# Nanobody designs against a NuiA-like nuclease inhibitor

The target is the sugar-non-specific nuclease inhibitor NuiA-like protein from Bacteroidota.

Target sequence: MSIQSNLEQAANGLQMMSESDYPFTYVCTEAKVIDNDLVLKIAAKPQGTPIEQTTIEHLLRNMTDASSGSVSPQVANQFQNLAATLKSELSNLTVYRVGEVQVDVFILGLTKEGNVAGMRTKLIET

Starting nanobody (VHH), numbered sequentially along the chain: QVQLVESGGGLVQAGGSLRLSCVVSGSSLRGSRFGWYRQAPGKQRELVAAIIFGRYTNYVDSVKGRFTISKDNAKKTVYLQMNSLKPEDTADYFCNLDRLIRPGADVWGQGTQVTVSS

Predicted starting complex, target first:
């Protein structure tokens, strides 16, 4: 199974929850290094756009815990599986938050071939 | 900087109602988790109700059907409507903001006392 197929299957039906819900979509590049210039390029955002880094654990903490009240136990397990799949397929996994209010989110790491790949989603944070 | 100020507590007879208010400054109501917690003497603080991302609500089982959390974005106020009050609802009630996916520590108000007499 390809990395794309594994990630898309793990993310199927899941929504990143914020003030609005957005799906996860696959991202693949030929880049060998994860840096802010690459992130801005794939986000199609100008230089000077704010970027914050975080972890997959912090990004998903509200959705991987059914006691949060936002998700059922079944959905929480699916998010835990997505996080585990990302970690198994990608090394140096890092989350990039691009912009403000309408935040583009990139979950990126390196494939075994050394390419930058992962998933993207979106947050609304007013 | 974010500040939370509670009001609306007081003495009420069992079966009565109170509405607590939490006025929020320095943050929007949409971007975080706002919760009402309570602490009775000698007990640990417990979650009563929460509103998450301005969309999802959660209640402890003992208050379901009696308490309602709500918000008014224009007034930057989070409410707890408490109906059919019981003596076991007696506690200090605290408003809390959890930043969730954003960095930053939780913010707490100073509390408002609710006393339910029989």
């Amino acid at each position: 199974m390809s990395i794309q197929s594994n990630l898309e299957q793990a993310a199927n039906g899941l929504q990143m929850m914020s003030e609005s819900d957005y799906p996860f979509t696959y991202v693949c590049t030929e880049a060998k290094v994860i840096d802010n210039d690459l992130v801005l390029k794939i986000a199609a955002k100008p230089q000077g756009t704010p970027i914050e880094q975080t972890t997959i654990e912090h990004l998903l903490r509200n959705m991987t815990d059914a006691s949060s009240g936002s998700v059922s136990p079944q959905v929480a397990n699916q998010f835990q599986n997505l996080a585990a799949t990302l970690k198994s397929e990608l090394s140096n996994l890092t989350v990039y938050r691009v912009g403000e209010v309408q935040v583009d989110v990139f979950i990126l790491g390196l494939t075994k071939e050394g390419n930058v790949a992962g998933m993207r989603t979106k947050l609304i944070e007013t | 900087q974010v500040q939370l100020v509670e009001s609306g507590g007081g003495l009420v007879q069992a079966g009565g109602s109170l509405r607590l208010s939490c006025v929020v400054s320095g943050s929007s109501l949409r971007g975080s988790r706002f919760g009402w917690y309570r602490q009775a003497p000698g007990k640990q603080r417990e979650l009563v109700a929460a509103i998450i991302f301005g969309r999802y609500t959660n209640y402890v089982d003992s208050v379901k059907g009696r308490f309602t959390i709500s918000k008014d974005n224009a007034k930057k106020t989070v409410y707890l409507q408490m109906n059919s009050l019981k003596p076991e609802d007696t506690a200090d009630y605290f408003c809390n903001l959890d930043r969730l996916i954003r960095p930053g520590a939780d913010v707490w108000g100073q509390g408002t006392q609710v006393t339910v007499s029989s």

All structures and binding outcomes here are computed predictions, and none has been measured.

## The CDR3 loop

Design 1 makes four swaps in the binder's CDR3: D to N at position 98, L to Y at 100, I to L at 101 and R to T at 102. The starting baseline has no reliable placement on the target, so the old contacts are unknown. The set is predicted to be harmful and is dropped. Its placement is also uncertain, leaving no structural explanation.

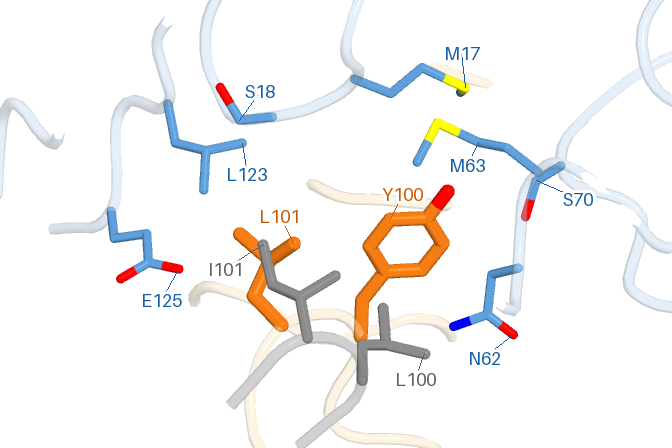
The L to Y swap at 100 and I to L swap at 101 near target M17, N62 and M63, with old side chains gray, new ones orange and target residues blue. In every panel, a dashed line is a polar contact in that particular model; the text goes by what most predictions agree on, which may be fewer bonds.

Design 2 swaps only I to Y at position 101, again with no known contacts beforehand. Predicted affinity increases, and this becomes the baseline. The binder now has a defined pose, with Y101 lying against target M16, L59, M63 and L123 and hydrogen bonding to the backbone of M17. Tyrosine probably suits the site because its ring covers hydrophobic side chains while its hydroxyl finds a polar partner.

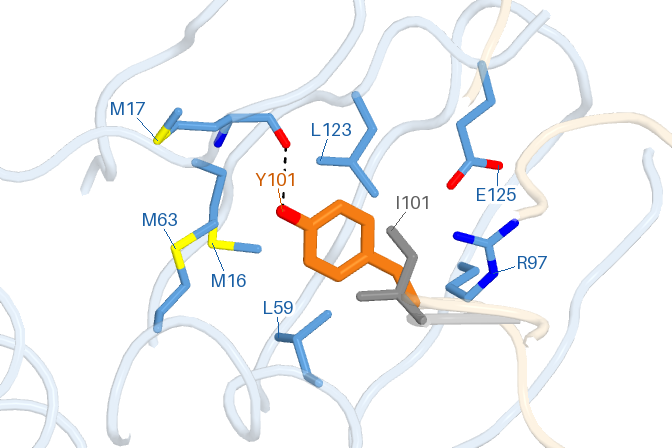
The I to Y swap at 101 beside target M16, M17, L59, M63 and L123.

## Across the three CDRs

Design 3 swaps I to A at position 52 in CDR2 and R to H at 99 in CDR3. Neither old residue touches the target consistently. The pair comes out ahead in the prediction and is carried forward. A52 still has no regular partner, H99 grazes target R61, and Y101 loses its contact with target M63. These contacts do not explain the gain.

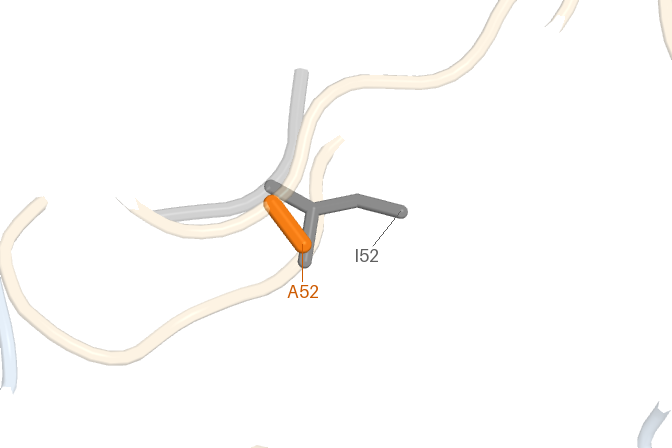
The I to A swap at 52, with no target residue close enough to draw.

Design 4 swaps R to N at position 30 and G to N at 31 in CDR1, G to R at 54 in CDR2, and A to E at 105 in CDR3. R30 rests against the target's terminal T126. G31 hydrogen bonds through its backbone to T126, and G54 does so to target E19 and T126, while A105 has no lasting contact. The combination is predicted to be advantageous, and all four swaps stay.

The pose shifts. N31 meets target E125 and bonds to the T126 backbone, and R54 bonds to the backbone of target S18 and E19. N30 only brushes the target, and E105 remains free. Binder R33, A50 and F53 pick up target S68, G69 and M17, respectively, while F53 leaves S18 and E125 and binder R55 leaves S18. The new polar side chains may stabilize this seating, but no single swap can be credited.

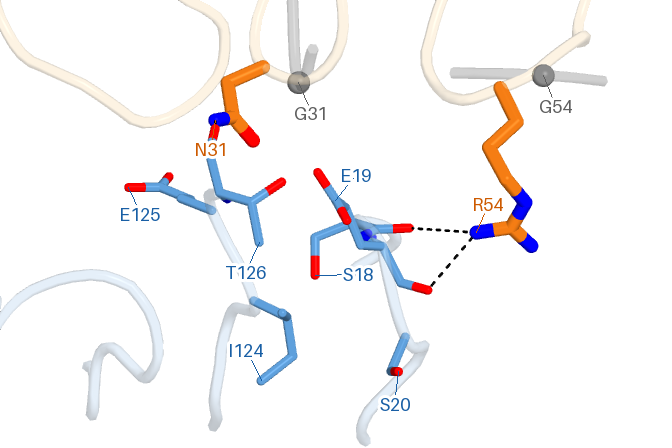
The G to N swap at 31 and G to R swap at 54 near target S18, E19, E125 and T126, with the old binder laid onto the new pose.

Design 5 swaps R to G at position 102 in CDR3. The arginine lies against target R97 and E125, and its backbone bonds to target R61. Predicted affinity decreases sharply, so R102 stays. Glycine keeps the R61 bond and adds one to target H58, and new hydrogen bonds form elsewhere. These apparently cannot make up for the missing side chain, and glycine may also loosen the loop.

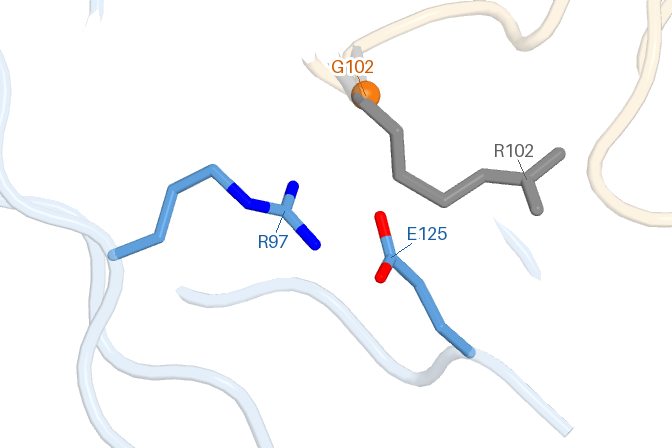
The R to G swap at 102 beside target R97 and E125.

Design 6 swaps S to T at position 28 in CDR1 and G to N at 104 in CDR3. S28 just reaches target T126, and G104 skims target H58 and R61. This pair is predicted to be helpful and joins the baseline. T28 has no persistent contact and N104 only grazes R61, so the contacts offer no clear reason.

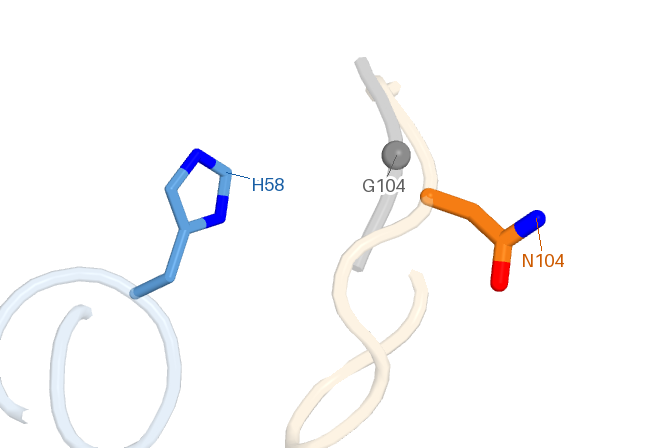
The G to N swap at 104 near target H58.

## The hydrophobic patch and its neighboring loops

Design 7 swaps Y to S at position 101 and N to Q at 104. In the current baseline, Y101 contacts target M16, M17, L59, M63 and L123 and bonds to the M17 backbone, while N104 is marginal. The design comes out far behind in the prediction and is discarded. It has no dependable pose. Serine offers a hydroxyl without the ring's reach or bulk, a likely cause, though Q104 may contribute.

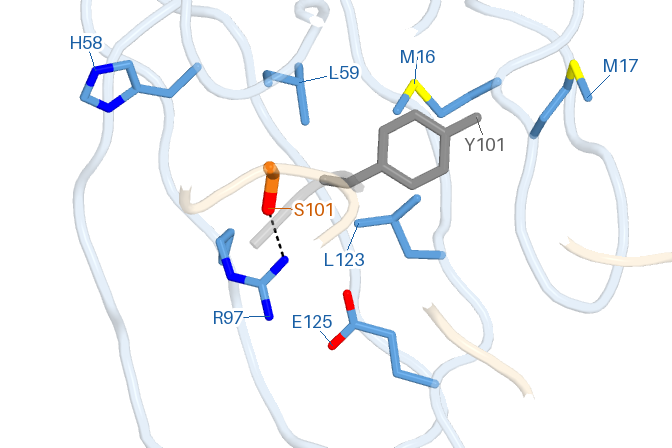
The Y to S swap at 101 near target M16, M17, L59 and L123.

Design 8 swaps R to K at position 33 in CDR1 and A to F at 52 in CDR2. R33 bonds to the backbone of target S68, and A52 now sits against target S70. The pair is predicted to be very damaging, and the baseline holds. K33 keeps the S68 bond and adds target N62 and S70, while F52 reaches target M17 as well as S70. However, binder A50 loses target G69, and F53 trades target M63 and S70 for S18. The larger ring may displace its CDR2 neighbors, although the swaps are not tested separately.

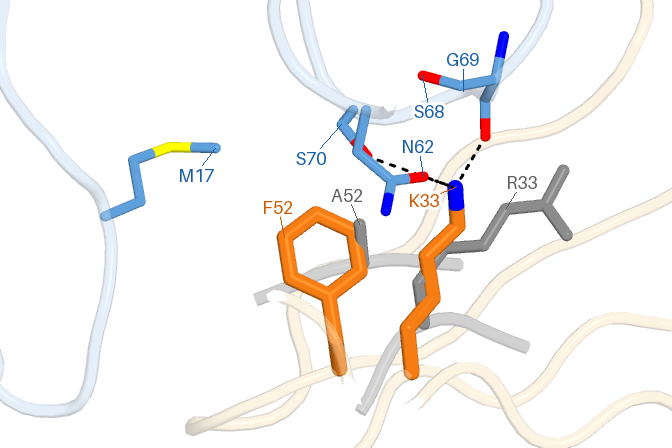
The R to K swap at 33 and A to F swap at 52 near target M17, N62, S68 and S70.

Design 9 swaps N to S at position 30 and Y to F at 101. N30 now hydrogen bonds to target T126, and Y101 occupies the hydrophobic patch. Predicted affinity falls steeply, and neither swap is kept. The pose becomes uncertain. Phenylalanine retains the ring but cannot make the side-chain bond to the target's M17 backbone, and serine may be too short to reach T126.

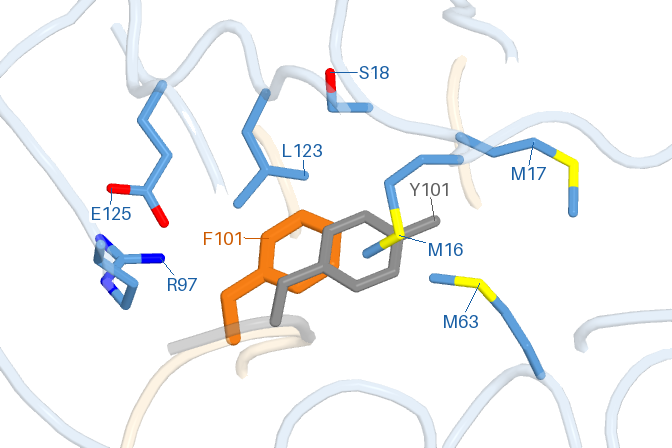
The Y to F swap at 101 near target M16, M17, M63 and L123.

Design 10 pairs A to R at position 50 in CDR2 with Y to F at 101. A50 fits against target G69, and Y101 bonds to the target's M17 backbone. In the prediction it lands far behind the baseline and is set aside. No clear pose emerges. Arginine may crowd the G69 loop, but a similar result with a different companion swap also casts suspicion on losing the tyrosine hydroxyl.

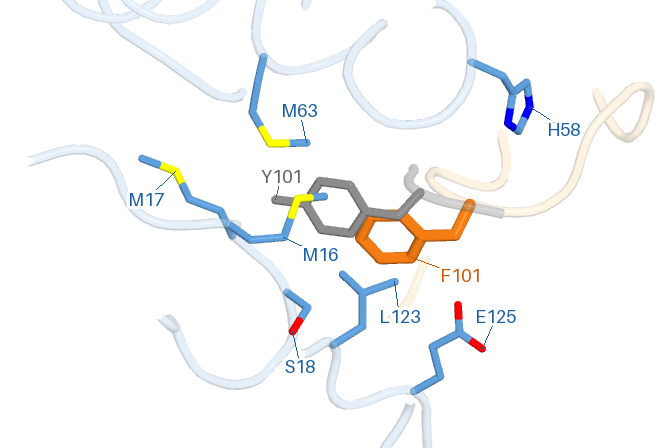
The Y to F swap at 101 near target M16, M17, H58 and M63.

Design 11 swaps R to K at position 54 and L to F at 100. R54 bonds to the backbone of target S18 and now forms a salt bridge with target D21. L100 rests on target N62, its backbone bonded to target R61. The swaps are predicted to be very harmful and are dropped. K54 loses both interactions and only brushes target E19. F100 spreads onto target M17, M63 and S70, while binder A50, A52 and F53 lose G69, S70 and M63, respectively. Lysine may lack arginine's reach, and the new ring may compete with CDR2 for space.

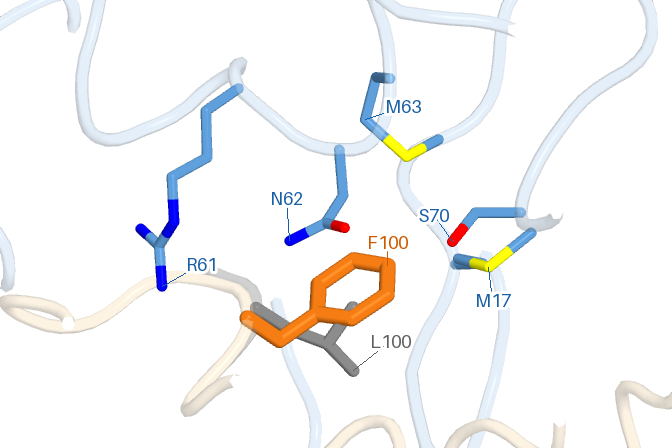
The L to F swap at 100 near target M17, N62, M63 and S70.

Design 12 swaps R to K at position 54 and Y to N at 101, replacing the partners of target D21 and of the hydrophobic patch. Predicted affinity decreases greatly, leaving the baseline unchanged. The binder cannot be placed reliably. Asparagine is probably too small and polar for the patch, and K54 may add to the loss.

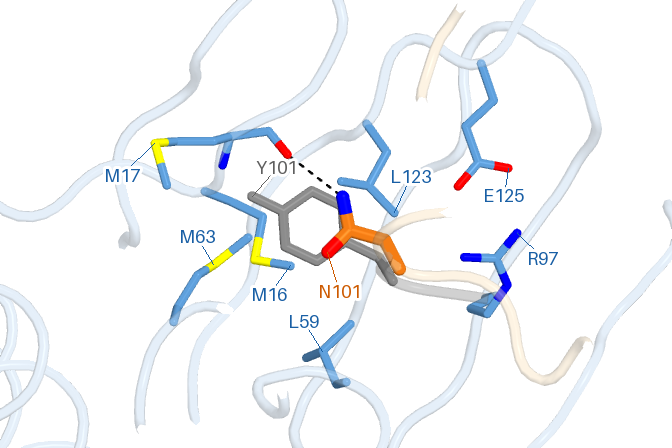
The Y to N swap at 101 near target M16, M17, L59 and M63.

Design 13 swaps Y to F at position 56 in CDR2 and Y to V at 101. Y56 lies along target S70 and V71, and Y101 covers the patch. This pair comes out far behind in the prediction and is not retained. Its pose is unresolved. Valine is hydrophobic but short and unable to supply the M17 bond, a plausible cause that cannot be separated from the effect of F56.

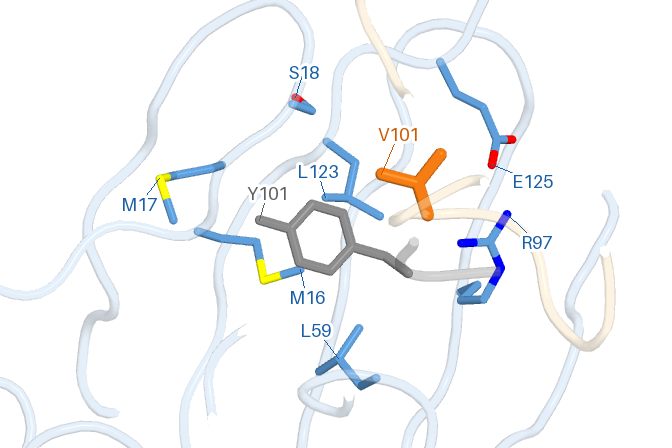
The Y to V swap at 101 near target M16, M17, L59 and L123.

## The E125 edge and the S70 loop

Design 14 swaps only R to V at position 102. Here R102 lies against target E125, with its backbone bonded to target R61. The swap is predicted to be highly damaging, so arginine remains. V102 loses that bond and merely skims target H58, R61, R97 and E125. Binder N31 also slips off E125, though it gains contacts with target S18 and E19. Together with the glycine result, this suggests a need for a long side chain, perhaps a positive one beside the acidic E125.

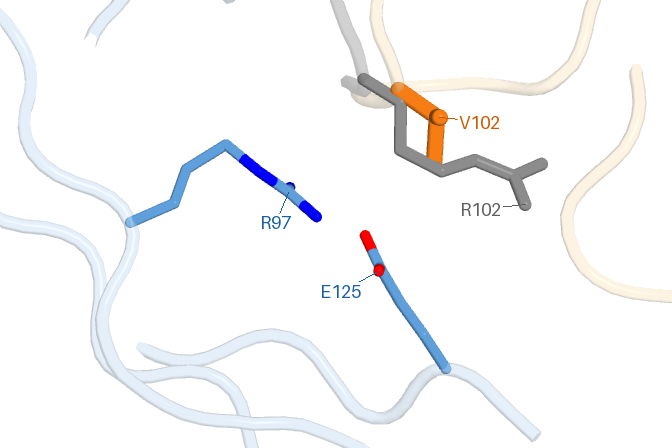
The R to V swap at 102 beside target R97 and E125.

Design 15 swaps Y to F at position 56, L to A at 100, R to N at 102 and P to L at 103. On the target, Y56 touches S70 and V71, L100 touches R61 and N62, R102 touches R61 and E125, and P103 touches E52. Predicted affinity drops heavily, and the set is discarded. No trustworthy pose remains. Shortening two side chains and removing a rigid proline may unsettle CDR3, but the individual effects are unknown.

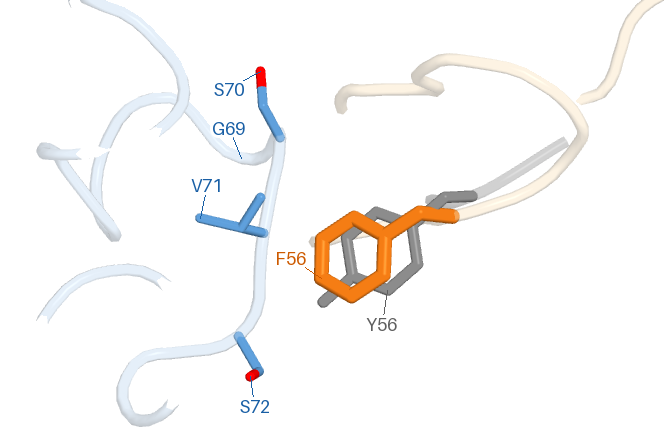
The Y to F swap at 56 beside target G69, S70, V71 and S72.

Design 16 swaps N to D at position 30, R to Y at 33, F to L at 53 and Y to S at 56. N30 and R33 bond to target T126 and S68, respectively. F53 contacts target M17, M63 and S70, and Y56 contacts S70 and V71. The prediction puts it far behind, and the baseline stands. Its placement is unclear. Losing both CDR2 rings probably thins the packing, and D30 brings negative charge toward an acidic region.

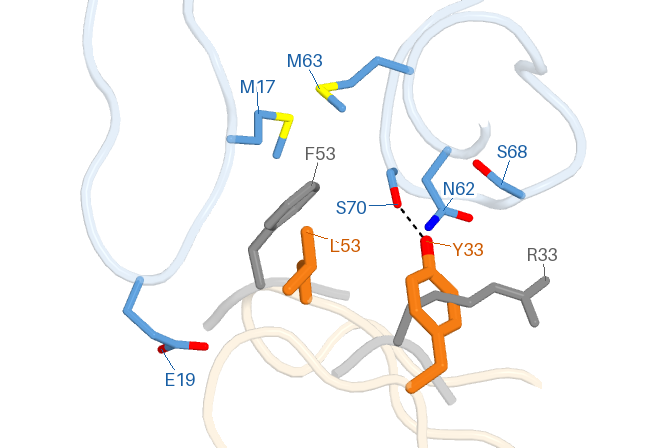
The R to Y swap at 33 and F to L swap at 53 near target M17, M63, S68 and S70.

Design 17 swaps Y to V at position 101 and R to E at 102, the residues facing the target's hydrophobic patch and E125. The pair is predicted to be severely harmful and is dropped. Again there is no reliable pose. Valine probably underfills the patch, and glutamate may repel E125.

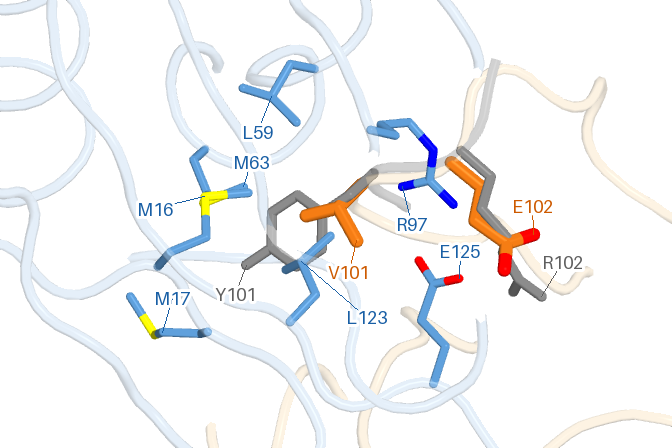
The Y to V swap at 101 and R to E swap at 102 near target M17, L59, R97 and E125.

## The interface as a whole

Design 6 is the best overall, carrying the swaps from designs 2, 3, 4 and 6. It comes out far ahead of the start in the prediction, with a confidently modelled interface.

Final sequence: QVQLVESGGGLVQAGGSLRLSCVVSGSTLNNSRFGWYRQAPGKQRELVAAIAFRRYTNYVDSVKGRFTISKDNAKKTVYLQMNSLKPEDTADYFCNLDHLYRPNEDVWGQGTQVTVSS

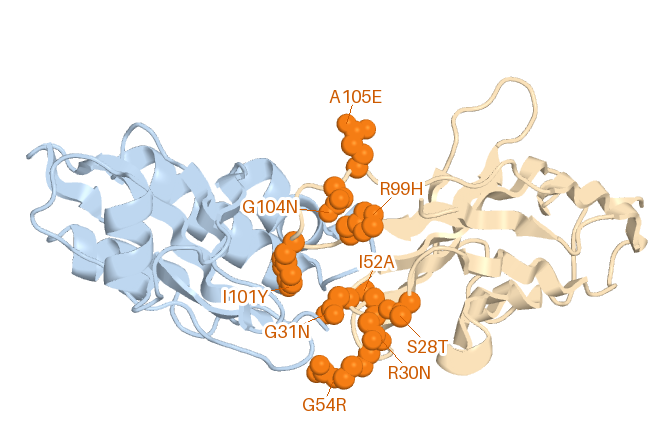
The whole final complex, with the target pale blue, the binder pale orange and side chains that differ from the start as orange spheres.

The predictions favor tyrosine at binder position 101, with a ring for target M16, M17, L59, M63 and L123 and a hydroxyl for the M17 backbone. It is the only swap shown to help alone, although its replacements are all tested alongside other changes. At 102 they favor arginine over glycine or valine. Nearby, binder D98 forms a salt bridge with target R61 and bonds to N62, supported by L100, while P103 meets target E52.

Along the target's S68 to V71 stretch, the favored binder has small residues at 50 and 52, aromatic rings at 53 and 56, and contacts from R33 and N58. At the acidic edge, it has R54 facing target D21, and neutral polar N30 and N31 by the target's C-terminus. These preferences are less certain because they come from grouped swaps or from the modelled contacts alone.

The predictions argue against replacing Y101, shortening R102 and, more tentatively, adding bulk at 50, 52 or 100 or negative charge near target E125. Extra contacts from one side chain are a poor guide when its neighbors lose theirs.